# Fitting a nanobody to an ArsR family regulator

A surface that mixes hydrocarbon with charge poses a double problem: a binder must cover the nonpolar groups while compensating the polar ones for the water they lose. This site, on an ArsR family transcriptional regulator from Pleomorphomonas, sets aromatic and aliphatic side chains among arginine, lysine and glutamate, across helices and neighbouring loops.

Target sequence, possibly one domain of the protein: MTDFATRVREEARLIILRTLAGEASASSNSSLLQSALESWGISKSREWVHAELRQLADVGAVTAEAQGSVLLVTLTQRGLDHVDRKIALDGVKRPSLSIV

Starting nanobody (VHH): QVQLVESGGGSVQAGGSLRLSCAASGSILDFSLVGWFRQAPGKEREGVAALIVLFGATYYANSVKGRFTVSLDNAKNTVYLQMNSLKPEDTALYYCAALEDVLPGLKGLALAQYWGQGTQVTVSA

The predicted pose of the binder on its target:
Amino acid sequence: MTDFATRVREEARLIILRTLAGEASASSNSSLLQSALESWGISKSREWVHAELRQLADVGAVTAEAQGSVLLVTLTQRGLDHVDRKIALDGVKRPSLSIV
Amino acid sequence: QVQLVESGGGSVQAGGSLRLSCAASGSILDFSLVGWFRQAPGKEREGVAALIVLFGATYYANSVKGRFTVSLDNAKNTVYLQMNSLKPEDTALYYCAALEDVLPGLKGLALAQYWGQGTQVTVSA
């Protein structure tokens, strides 16, 4: 059974991937991603955001490299393929079928 | 197979208020984005208000900001639209809409997978 907190994380992960996919460089950092999540109503700590980014890195959806107090994050082809519904990554919300 | 059923429409004089309800046959928590569209005779359907189910963020058309409020009651599986300070130009058929994807705003809601049949709101001068 998917609990509320798990669903929040899965939806936030999709938002992160889509935010990166919308960047010209397909890259961002954890501070900017935290701000992006806040615009969705997801008000979470930097530490929480870092944990989510590491989970996305673990499934191969992003690369995440520490630089000072932030993570530098780049979307991978696998992450983009999830956004485009070509693959399904564990622990990330699946995009709507109407957006294929 | 989720069904959305609107209620609460009716006739009211300008300056009045109405509260629309949209009951879902399944769990409203299965959706990520819910909200309301309206269509006046001879006009294109337009987004009115949207709410992100898990996060509570709301979005409104400029024409209704400050007058309309969208809200959600999880226990009743119901989305509400509180409409205050109604004007004749608010006259329309109001539709409830829902989407299983986390997309932003009224543009995201336009891609809704589920739509109600609508409830008529008529505002007389």

Numbering runs sequentially along each chain, without an antibody scheme. All structures and binding effects here are computed, not measured. Each variant is made from the best design so far, the incumbent, and compared with it.

## 1. I52M

The I52M variant is predicted to gain considerable affinity and becomes the incumbent. In CDR2, isoleucine touches target W40, whereas methionine also reaches I42. Nearby, binder A57 replaces F55 against target G41, and binder Y59 hydrogen-bonds to the target's W40 backbone. Binder D30 also gains a salt bridge to target R7. Removing a branch close to the backbone may let the loop settle better.

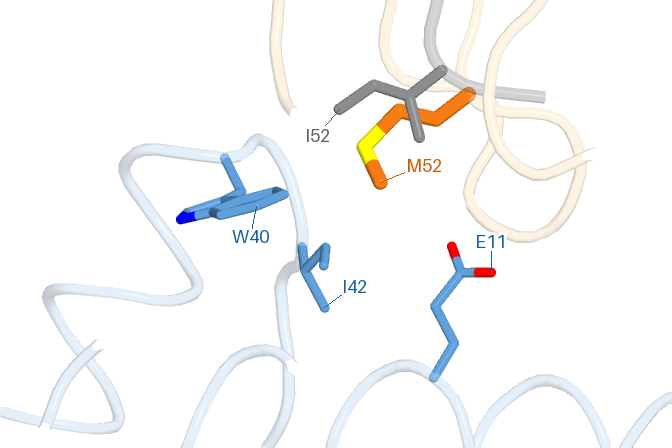
I52M beside target E11, W40 and I42, with the old side chain gray, the new one orange and target residues blue. The close-ups each come from a single predicted structure, whose polar contacts are dashed; a bond that most other predictions lack is treated as absent in the text.

## 2. A57N

The A57N variant is expected to associate far less readily than the incumbent and is dropped. Alanine in CDR2 rests against target G41. Asparagine only grazes G41 and W40, and binder Y59 loses its hydrogen bond, suggesting that this close approach suits a small side chain.

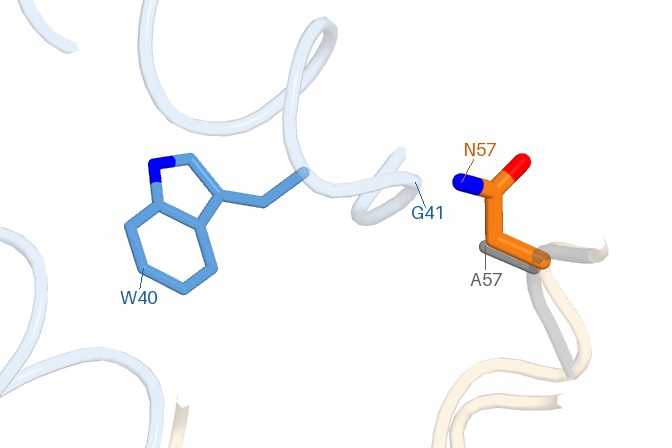
A57N with target W40 and G41.

## 3. D101Y

For D101Y, the computed consequence is a large loss of binding, so aspartate stays. This CDR3 residue forms a salt bridge with target R18, lies along P95, S96 and L97, and hydrogen-bonds to the S96 and L97 backbone. The variant cannot be placed reliably, plausibly because a bulky, neutral ring cannot reproduce a carboxylate's interactions.

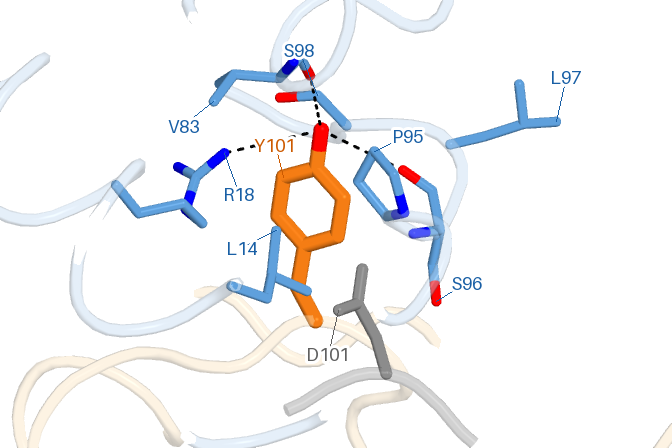
D101Y among target residues including R18, P95, S96 and L97.

## 4. L29Y

The L29Y variant is predicted to lose affinity and is set aside. Tyrosine keeps this CDR1 position's contact with target F4 and its backbone hydrogen bond to R7, while adding packing against R7. However, the binder loses its D30 salt bridge and A57 contact, which may outweigh the addition.

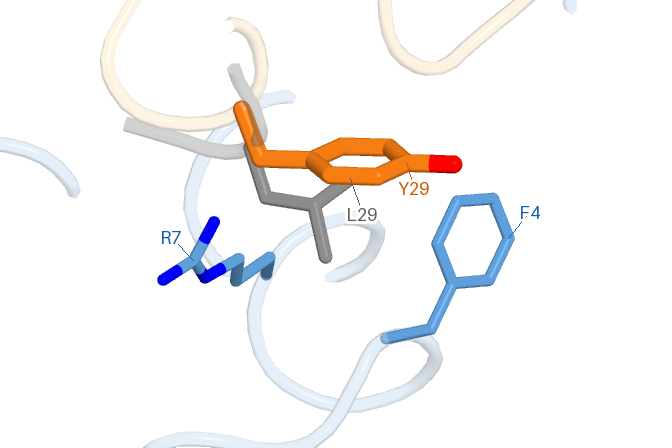
L29Y beside target F4 and R7.

## 5. S32E

With S32E, modelled association is much weaker, and the incumbent stands. Serine in CDR1 hydrogen-bonds to target E11. No dependable arrangement emerges for glutamate, which would probably bring both extra bulk and a like charge toward that partner.

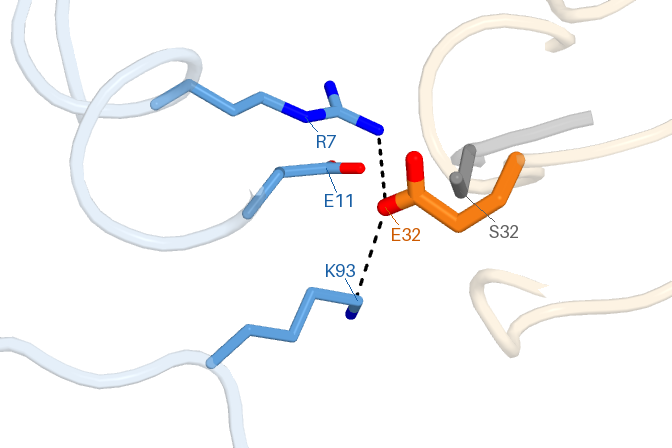
S32E with target R7, E11 and K93.

## 6. L54Y

L54Y brings a large predicted gain in binding and joins I52M in the incumbent. Tyrosine retains the CDR2 leucine's contacts with target F4, R7, V8 and E11 and adds a hydrogen bond to R7. Binder F55 now reaches target I15, although the D30 salt bridge disappears and binder V102 leaves target W40. A broad ring with a polar tip seems well matched to this partly charged helical surface.

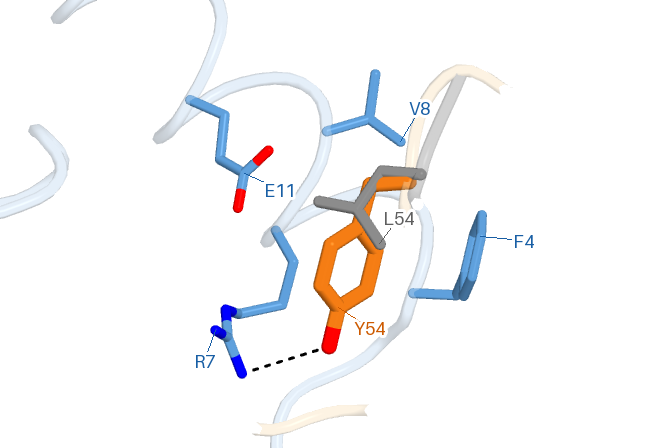
L54Y against target F4, R7, V8 and E11.

## 7. V102A

The V102A variant is expected to lose affinity, so valine remains. From CDR3, valine contacts target E11, L14, I15 and K93, and its backbone hydrogen-bonds to R18. Alanine retains only the I15 contact, and binder M52 parts from target W40. A methyl group apparently underfills the space.

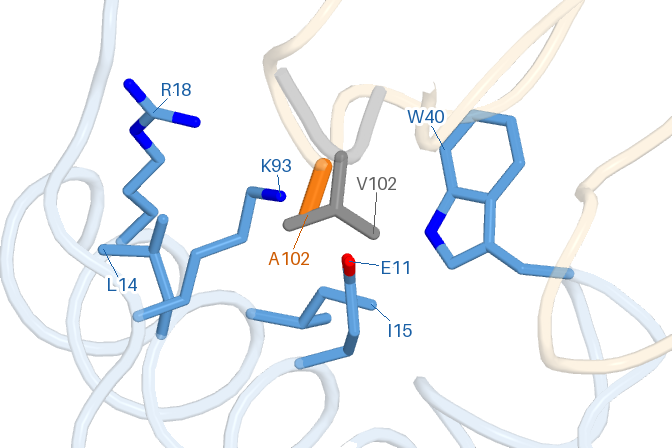
V102A among target E11, L14, I15, R18, W40 and K93.

## 8. P104L

The P104L variant is predicted to associate about as readily as the incumbent and is not adopted. Leucine preserves the CDR3 proline's contact with target W40 and adds I15. Losses elsewhere may cancel this: binder M52, V102 and Q113 give up interactions with target W40, K93 and S96, respectively.

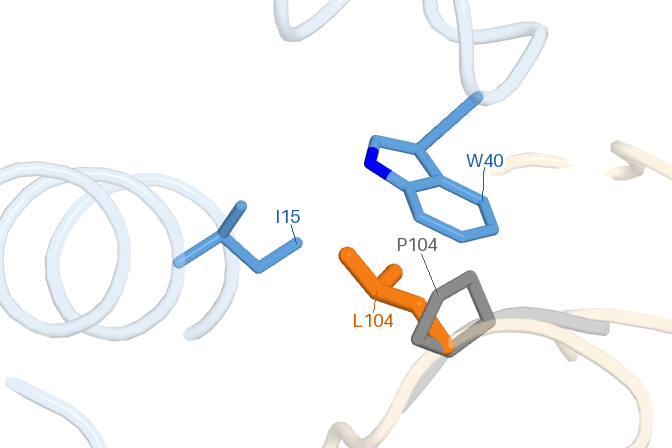
P104L beside target I15 and W40.

## 9. D101S

D101S causes a large computed loss of binding and is discarded. Aspartate engages target R18 and the S96 and L97 backbone, whereas the serine variant has no trustworthy placement. Since small serine and large tyrosine both fare badly, the missing carboxylate is a likelier explanation than size alone.

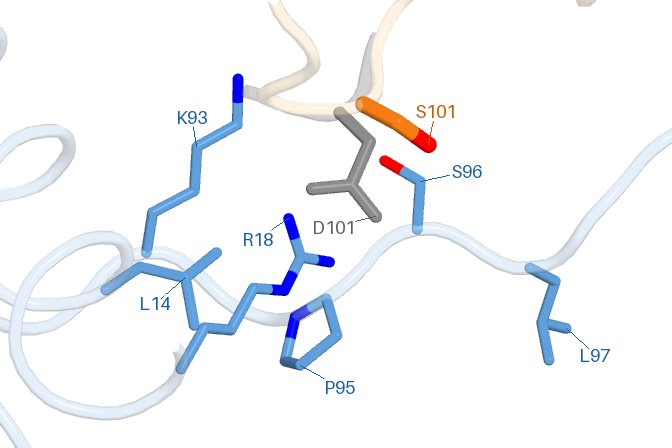
D101S with target L14, R18, K93, P95, S96 and L97.

## 10. Y54E

The Y54E variant is predicted to lose much affinity, and tyrosine is retained. Its ring covers target F4, R7, V8 and E11, while glutamate's position is uncertain. Pairing with R7 is conceivable, but lost nonpolar surface and repulsion from E11 may dominate.

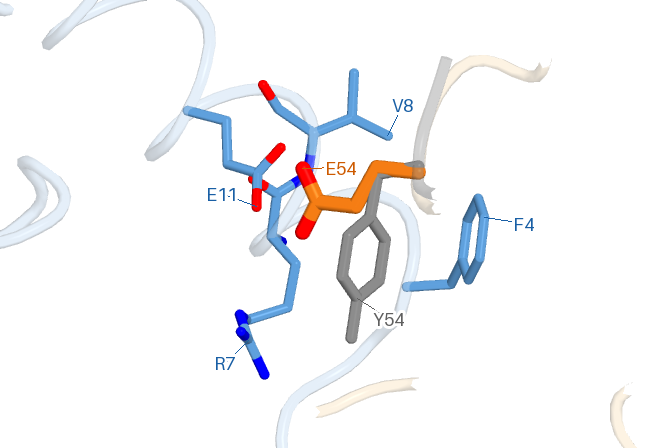
The Y54E variant laid onto the incumbent's pose, beside target F4, R7, V8 and E11.

## 11. Y54P

With Y54P, the nanobody is expected to associate far less readily, leaving the incumbent unchanged. The bound geometry is again unresolved. Proline probably cannot span the target surface from F4 to E11 as tyrosine does, and its constrained backbone may distort CDR2.

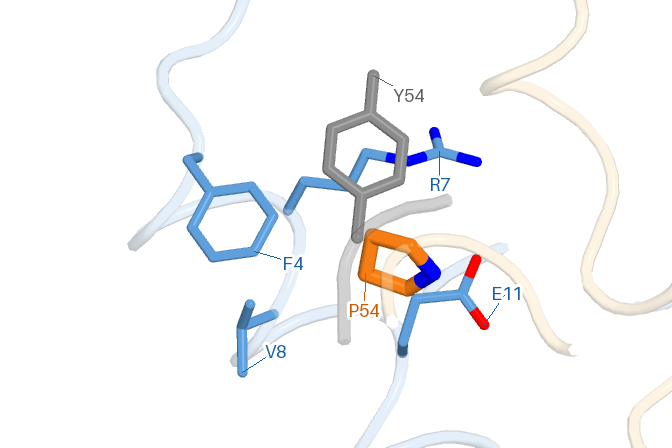
Y54P with target F4, R7, V8 and E11.

## 12. L99Y

For L99Y, the modelled result is a loss of binding, so leucine stays in CDR3. Leucine meets target L97, but tyrosine merely brushes S96. Binder S32 gains a hydrogen bond to target K93, while binder F55, Y59 and Q113 shed interactions. The larger ring seems to disrupt an aliphatic fit.

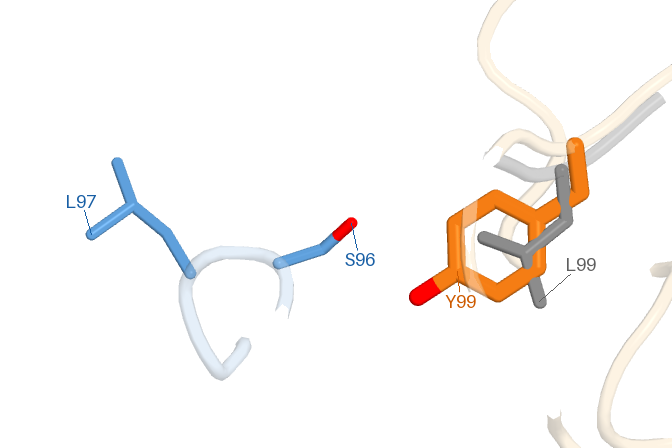
L99Y beside target S96 and L97.

## 13. V102I

The V102I variant is predicted to lose affinity and is not kept. Isoleucine preserves valine's interactions except that with target E11. Binder Y59 also loses its packing against target W40, although binder S32 gains a hydrogen bond to target K93. Together with V102A, this suggests a space closely sized to valine.

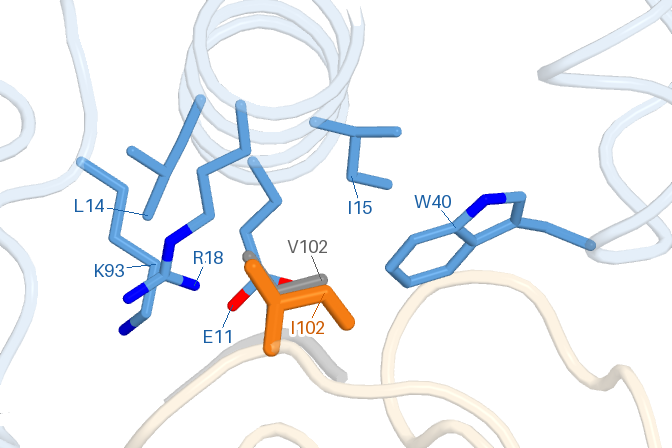
V102I among target E11, L14, I15, R18, W40 and K93.

## 14. M52L

The M52L variant is expected to associate more readily and becomes the incumbent. Leucine keeps methionine's contact with target I42 but not W40, and binder S32 gains a hydrogen bond to target K93. The local contacts do not explain the improvement. Like methionine, leucine lacks the original isoleucine's β-branch, which may be why both outperform it.

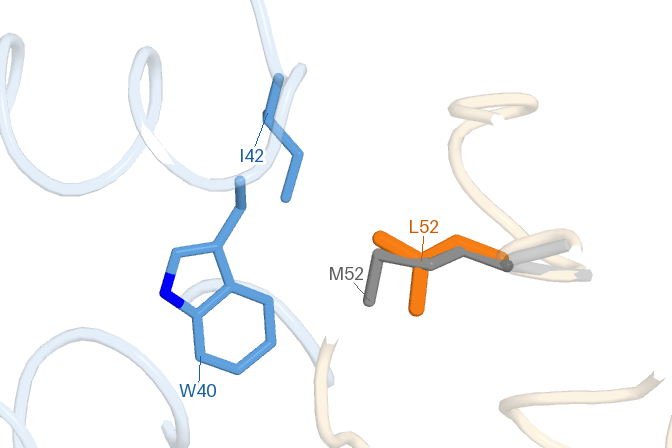
M52L with target W40 and I42.

## 15. E100N

E100N makes essentially no difference to predicted binding, so glutamate remains. This CDR3 residue hydrogen-bonds to target K93 through its backbone. Asparagine bonds to K93 through its side chain and to target S96 through its backbone. Binder D101 loses its own backbone bond to S96, and binder V102 its K93 contact, so the changes may offset each other.

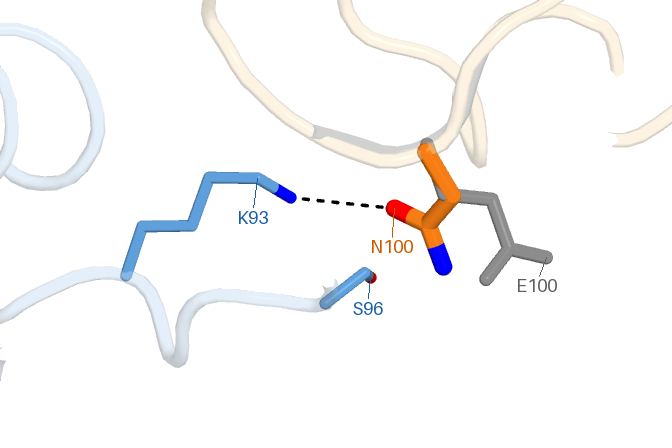
E100N beside target K93 and S96.

## 16. S32Q

The S32Q variant is predicted to lose affinity sharply and is dropped. Serine hydrogen-bonds to target E11 and K93, whereas glutamine cannot be positioned with confidence. Because neutral glutamine fares badly just as glutamate does, excess length is a plausible common cause.

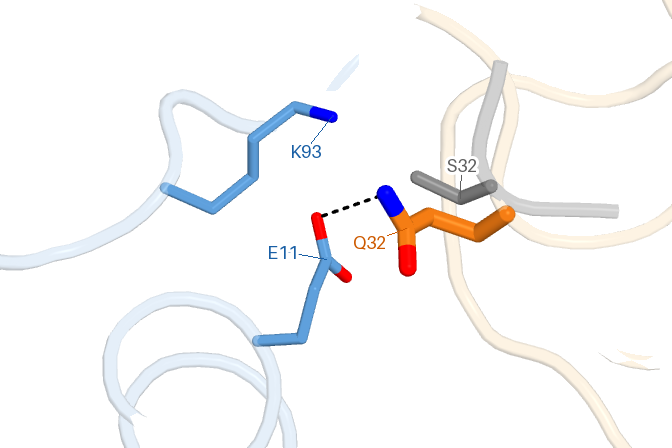
S32Q with target E11 and K93.

## What the target asks of a binder

The best design overall carries I52L and L54Y. It is predicted to bind far better than the start, and its interface is modelled with confidence.

Its sequence: QVQLVESGGGSVQAGGSLRLSCAASGSILDFSLVGWFRQAPGKEREGVAALLVYFGATYYANSVKGRFTVSLDNAKNTVYLQMNSLKPEDTALYYCAALEDVLPGLKGLALAQYWGQGTQVTVSA

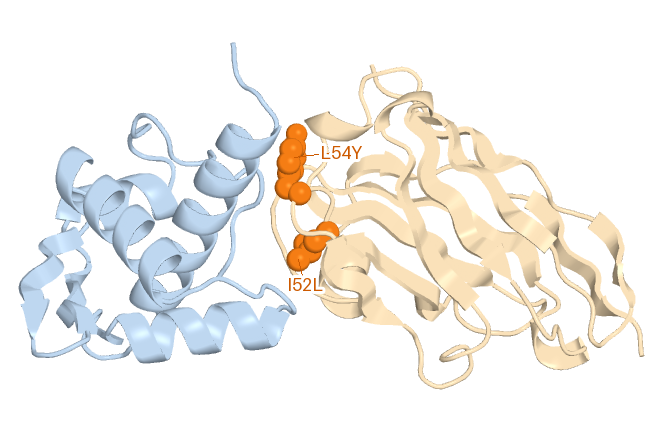
The whole final complex, with the target pale blue, the binder pale orange and side chains that differ from the start as orange spheres.

In CDR2, the predictions favor leucine at 52 against target I42 and tyrosine at 54 across target F4, R7, V8 and E11. The tyrosine's hydrogen bond to R7 is absent from the final model, so its packing may matter more. Small A57 suits the approach to target G41. Binder F55 and Y59 extend this surface, though neither is tested by mutation.

In CDR3, the predictions favor aspartate at 101 for target R18 and the loop backbone, valine at 102 against target L14 and I15, and leucine at 99 against target L97. In CDR1, they favor leucine at 29 beside target F4 and a short hydrogen-bonding serine at 32 for target E11 and K93. Binder positions 100 and 104 tolerate the replacements tried.

The predictions argue most strongly against lengthening 32, enlarging 57, removing the carboxylate at 101, or placing glutamate or proline at 54. Tyrosine at 29 or 99 and resizing 102 carry smaller but clear predicted costs.